Shaping a nanobody against GemA

The starting design is a 120-residue nanobody that finds no dependable position on its target, the GemA protein from Bacillota. Every structure and binding effect described here is computed rather than measured.

Target sequence: MSQIKSIWGLAGCEEVNLNKEELYAVVYSETKKESISKLSVKEKNKVIAALIKIKENRNKREGMASREQIWKINELSKELGWNDNPHRLKAFVKKYYQIENINWLDARSAWRLIESLKKMLKKGKTTDEE

Starting nanobody: EVQLVESGGGLVQAGGSLRLSCAASGFTNNDYYADWYRQAPGKQRVVVASIGPNGSTFYSNSVKGRFTISRDNAKNTVYLQMNSLKPEDTAVYYCAAFDEGGGGDPVKYWGQGTQVTVSS

Structure prediction before any mutation:
Amino acid sequence: MSQIKSIWGLAGCEEVNLNKEELYAVVYSETKKESISKLSVKEKNKVIAALIKIKENRNKREGMASREQIWKINELSKELGWNDNPHRLKAFVKKYYQIENINWLDARSAWRLIESLKKMLKKGKTTDEE
Amino acid sequence: EVQLVESGGGLVQAGGSLRLSCAASGFTNNDYYADWYRQAPGKQRVVVASIGPNGSTFYSNSVKGRFTISRDNAKNTVYLQMNSLKPEDTAVYYCAAFDEGGGGDPVKYWGQGTQVTVSS
């Protein structure tokens, strides 16, 4: 019970910020099981240790775009239909943010890119012809 | 042409509050992003808070929970409400704005800055 609460608490903290699907991927990677409730105490400790490592690694990248922001950028790009041309997102980012890789965006730039992509989706997806 | 004019800076005691204003002119609509930056003596200019045309906001970790960015589209004005001020917040505060071009903003407009000094 308390270990399960610790797992969800760590997964949801700002530094780690995993969604449910991502958390279960960590669980499977550490234990080869797909259920948190069926884990032994030793297996729960393995998951907790892995989440603490993720938290520590994210602290070293303070100010950079979070994993959730990067995931959202990729999802919005897919919704815009840019997944058929993987260079479209890269070129857009290079043009407006002067970087080669979205993983190098800082958190503020990632926020702005997400907002821009959302607005393009709301306008009915005419950007490919502009 | 776009012009940004900051106001509201001054001297305040630690724990106090200030409200900065950024009056924007020259935009033809409210479809722009705005930032507040600050530059402490001897340091680089860093972003403090950002607001989009739809009201979505971003805050740096150093000010989250203490500062609030907002906008009044009728007045073309962006505000920064600064509460629980600390000596570390002492800096020149700059307003910046950008058009929403092809989804990003390659063009930046800057104000002249307003001094905020927080005494202990």

Numbering runs sequentially along each chain, not by an antibody scheme. Mutations are always in the binder, and each variant is built on and compared with the best design so far, the template.

Think of F98D+G103L+D105P, all in CDR3, as a large upgrade to predicted binding. The nanobody now settles on a helical patch, where its D98 forms salt bridges with target R108 and R112. Binder L103 rests against target F92 and Y96, and binder P105 grazes that tyrosine. Charge pairing and hydrophobic burial both plausibly help, though their shares cannot be separated. This becomes the template.

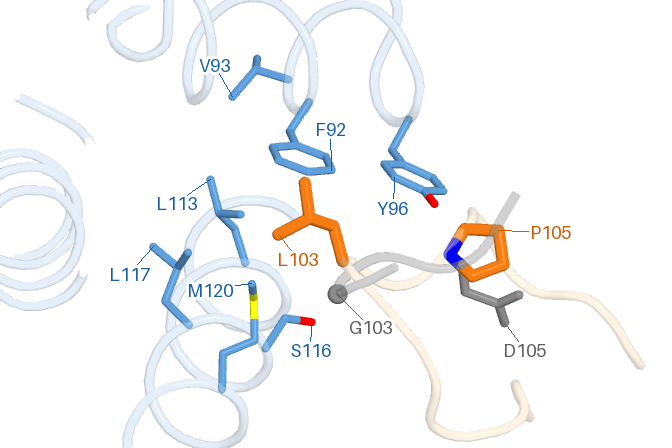
G103L and D105P, with old side chains gray, new ones orange, and target residues including F92 and Y96 blue. Throughout, dashed lines are the polar contacts of just the one model drawn; only those that persist from model to model count as bonds in the text.

For D35I+T57N+L103F+P106L, the computed verdict is strongly destabilizing for binding, and no reliable pose survives. In the template, D35 in CDR1 pairs with target R108, T57 in CDR2 makes a backbone hydrogen bond to target W111, and binder L103 and P106 lie by target Y96. Losing the acid is a reasonable suspect, but any of these mutations could contribute.

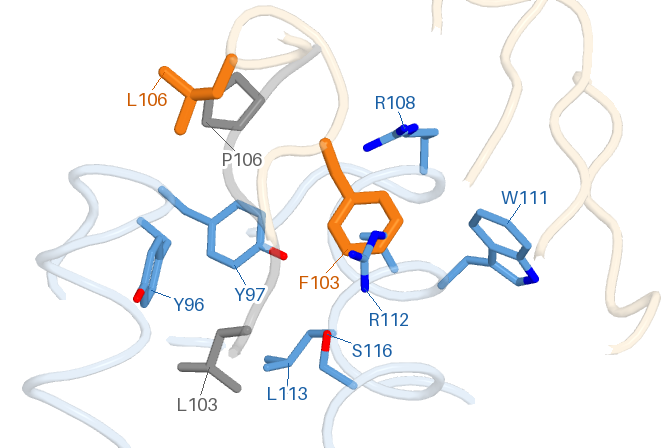
L103F and P106L laid onto the template's pose, with target residues including Y96, Y97 and R112.

Probably, S50Y leaves the binder holding the target far less tightly, as modelled. The small CDR2 serine sits against target W111, and with tyrosine there the nanobody has no settled placement. The likely reading is that a ring does not fit.

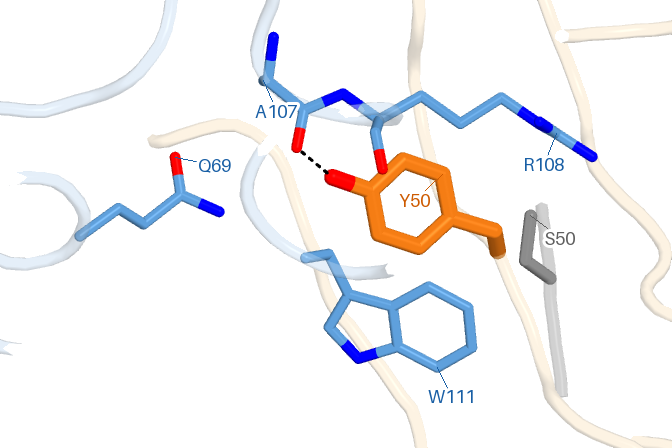
S50Y with target Q69, A107, R108 and W111.

D35R+F58Y+G101E+G104A renders the binder much less potent in predicted binding, again without a defined pose. Binder F58 had covered target A107, R108 and W111, while both CDR3 glycines had only brushed the surface. Replacing the acidic partner of target R108 with another arginine should be repulsive, although that change is not tested alone.

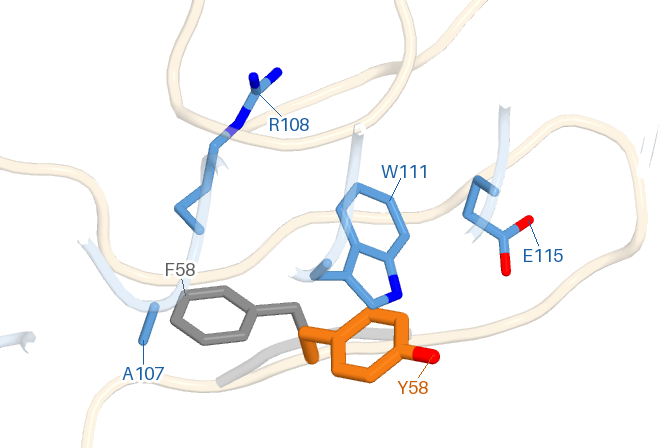
F58Y laid onto the template's pose, with target A107, R108, W111 and E115.

Think of Y33V+T57E+F58E as a downgrade to predicted binding. In CDR1, valine keeps the tyrosine's contacts with target W111 and E115 but misses R112. Binder E57 loses the backbone hydrogen bond to target W111, and binder E58 no longer reaches target A107. The pose shifts and gains polar contacts, including a salt bridge from binder D35 to target R112, but these apparently cannot repay the lost aromatic packing and hydrogen bond.

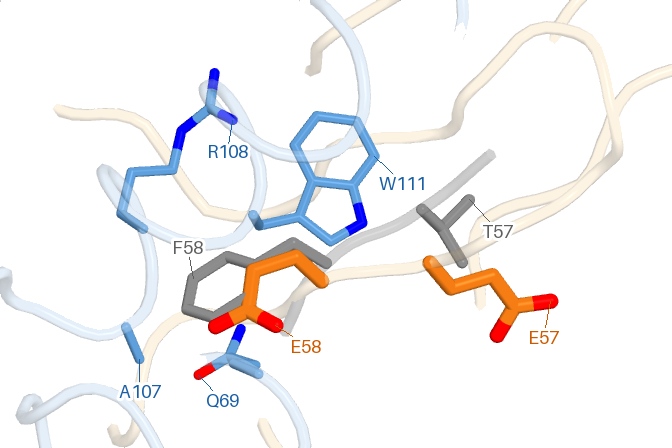
F58E and T57E with target Q69, A107, R108 and W111.

The computed verdict on Y33L+S50D+G52P is severely destabilizing, with no trustworthy pose. All three original residues touch target W111, the glycine only lightly. Removing a ring, placing a charge beside the indole and constraining CDR2 with proline could each disturb that fit.

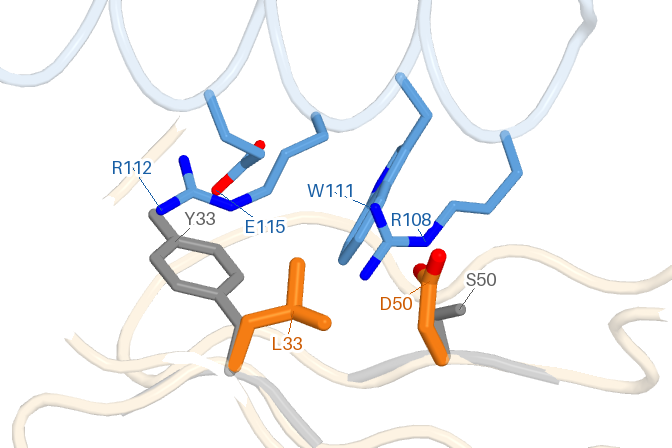
Y33L and S50D laid onto the template's pose, with target R108, W111, R112 and E115.

S50M is expected to leave the binder holding less tightly. Methionine lies against target R108 and W111, and some contacts appear elsewhere. However, binder S56 loses its hydrogen bond to target W111, and binder Y33 and V47 come away from target E115 and R108, respectively. As with tyrosine, extra bulk here seems to unseat the neighbours.

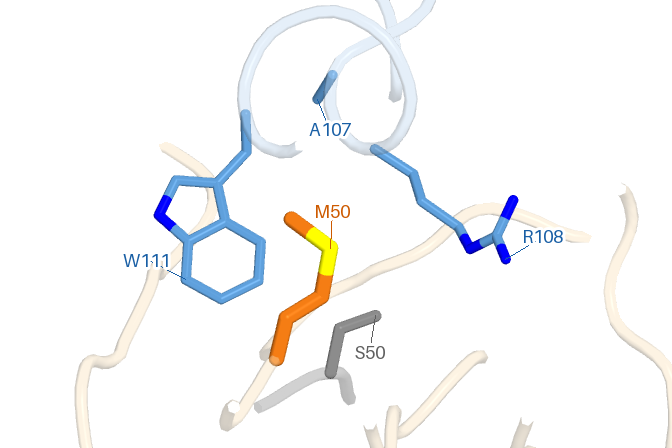
S50M with target A107, R108 and W111.

S56L+T57F+F58L renders the nanobody a weaker binder in the prediction. Its S56 had hydrogen-bonded to target W111 and E115, and its T57 to the same tryptophan; their greasy replacements merely skim that residue. Binder L58 also gives up target R108. New framework contacts with target E62 and R108 do not compensate, suggesting that this stretch of CDR2 needs specific polar interactions.

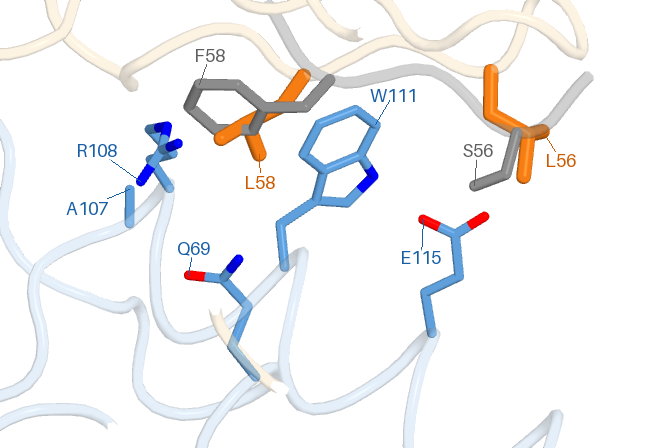
F58L and S56L with target residues including R108, W111 and E115.

Think of F58L+G104P as a step down in modelled binding. Leucine here reaches the same target residues as phenylalanine, and proline settles against target Y96. Binder E100 gains a salt bridge to target R112, but binder T57 loses its backbone bond to target W111, and the binder's K108 approaches the target's like-charged R108. These indirect costs may explain the result.

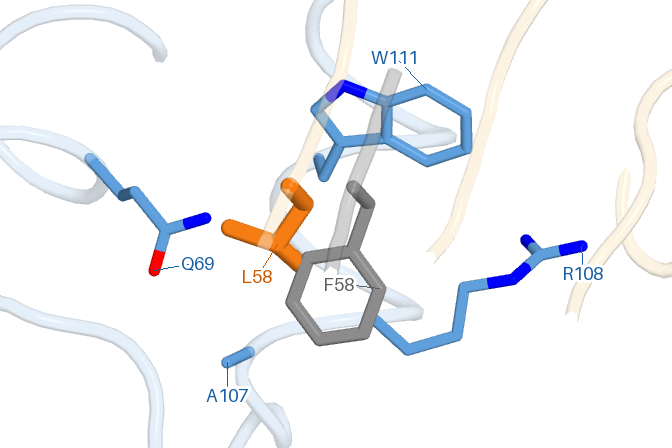
F58L with target Q69, A107, R108 and W111.

For G52A+G104E, the computed verdict is stabilizing for binding. Alanine turns a glancing contact with target W111 into real packing. Binder E104, G102 and L103 make backbone hydrogen bonds to target Y96, with the leucine also bonding to target K95 while giving up its packing on the tyrosine. A filled gap, a rearranged CDR3 or both could be responsible. Both mutations enter the template.

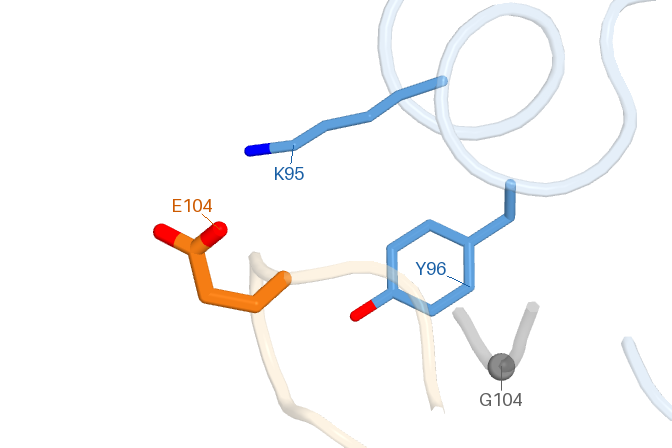
G104E with target K95 and Y96, the old binder laid onto the new pose.

Probably, N29F+P53S+G102S+K108D tightens binding, going by the prediction. Binder positions 29 and 53 make no persistent contact before or after. Backbone hydrogen bonding in CDR3 moves from target K95 and Y96 to target R112, through binder S102 and L103, and the leucine again lies against target Y96. K108D removes a positive charge near target R108, which gains a salt bridge from binder D98. Relief of repulsion is an attractive explanation, though unproven. All four are carried forward.

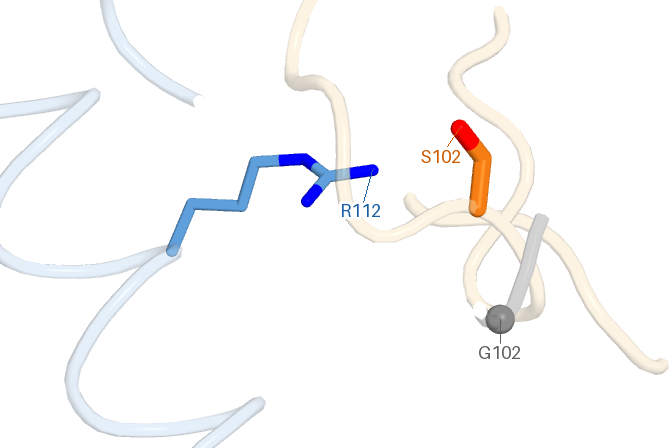
G102S with target R112, the old binder laid onto the new pose.

Y33K+S56W renders the binder far less potent in predicted binding, and its placement becomes uncertain. Binder Y33 had spanned target W111, R112 and E115, while binder S56 hydrogen-bonded to target W111 and E115. Lysine brings positive charge toward an arginine, and tryptophan replaces a small hydroxyl with a bulky ring; either could be costly.

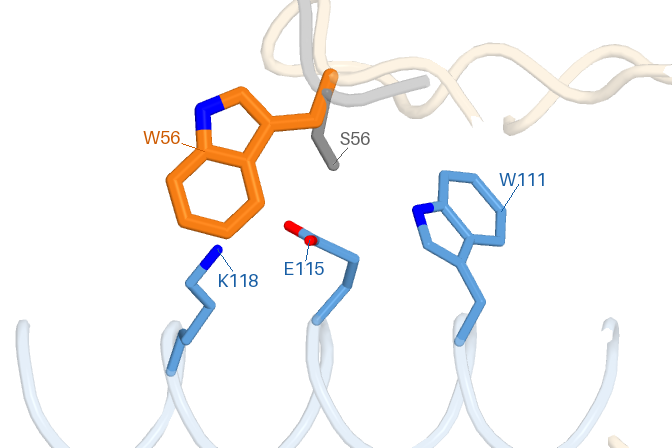
S56W laid onto the template's pose, with target W111, E115 and K118.

Think of P106I as an upgrade to computed binding. Neither residue holds a steady contact with the target, so direct packing does not explain it. Binder E104 gains a hydrogen bond to target Q98, while binder L103 loses its backbone bond to target R112. Perhaps removing proline lets CDR3 settle differently. The isoleucine joins the template.

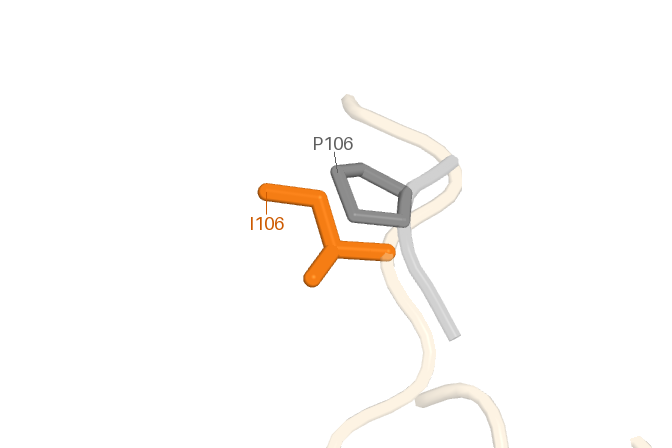
P106I, with no target residue close enough to be drawn.

The computed verdict on V107I is neutral for binding. Valine has no lasting target contact, and the longer isoleucine only just reaches target R108, apparently too little to matter. The template keeps valine.

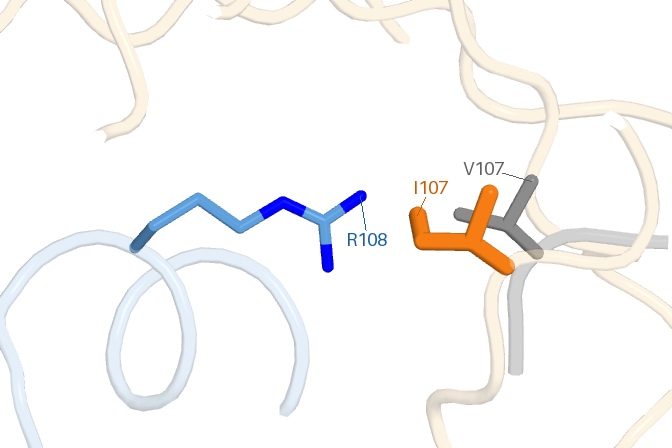
V107I with target R108.

G101N is predicted to leave the binder holding about as tightly. Asparagine adds a hydrogen bond to target K119 where glycine had no regular partner, but such a bond may simply replace one made with water. The template is unchanged.

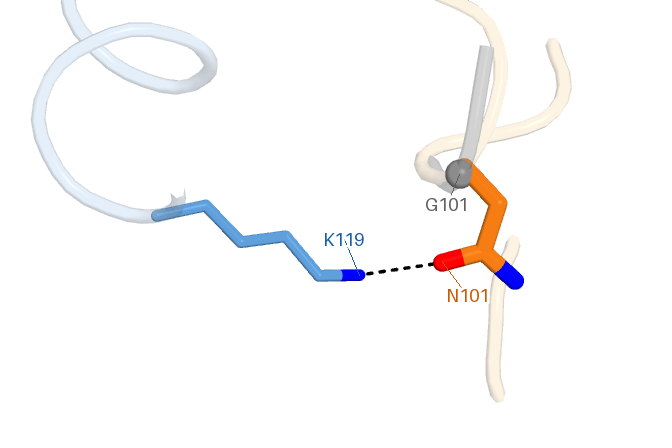
G101N with target K119.

The best design overall is therefore N29F+G52A+P53S+F98D+G102S+G103L+G104E+D105P+P106I+K108D, with a well-defined modelled interface and far better predicted binding than the start.

Final nanobody: EVQLVESGGGLVQAGGSLRLSCAASGFTFNDYYADWYRQAPGKQRVVVASIASNGSTFYSNSVKGRFTISRDNAKNTVYLQMNSLKPEDTAVYYCAADDEGSLEPIVDYWGQGTQVTVSS

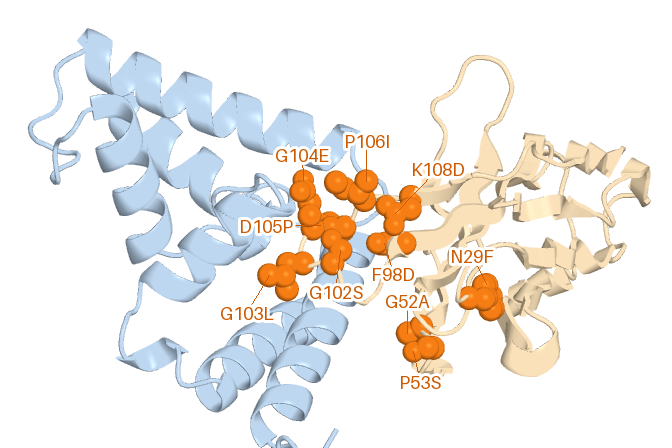
The whole final complex, with the target pale blue, the binder pale orange and side chains that differ from the start as orange spheres.

The predictions favor a binder that encloses target W111 and answers the surrounding positive charge. Around that tryptophan, they favor aromatics at binder positions 33 and 58, small residues at 50 and 52, and the hydrogen bonds of binder S56 and T57, with binder N54 and S56 engaging target E115. Acids at binder positions 35, 98 and 100 meet target R108, R112 and K119. In CDR3, L103, E104 and P105 cover the target's aromatic patch of F92, Y96 and Y97, while backbone hydrogen bonds hold target R112, and isoleucine is preferred to proline at binder position 106.

The clearest thing to avoid is bulk at binder position 50. With less certainty, because those mutations came in groups, the predictions also disfavor positive charge near the target's arginines, losing the acid at binder position 35, stripping the rings from binder positions 33 and 58, and putting large hydrophobic side chains in place of binder S56 and T57.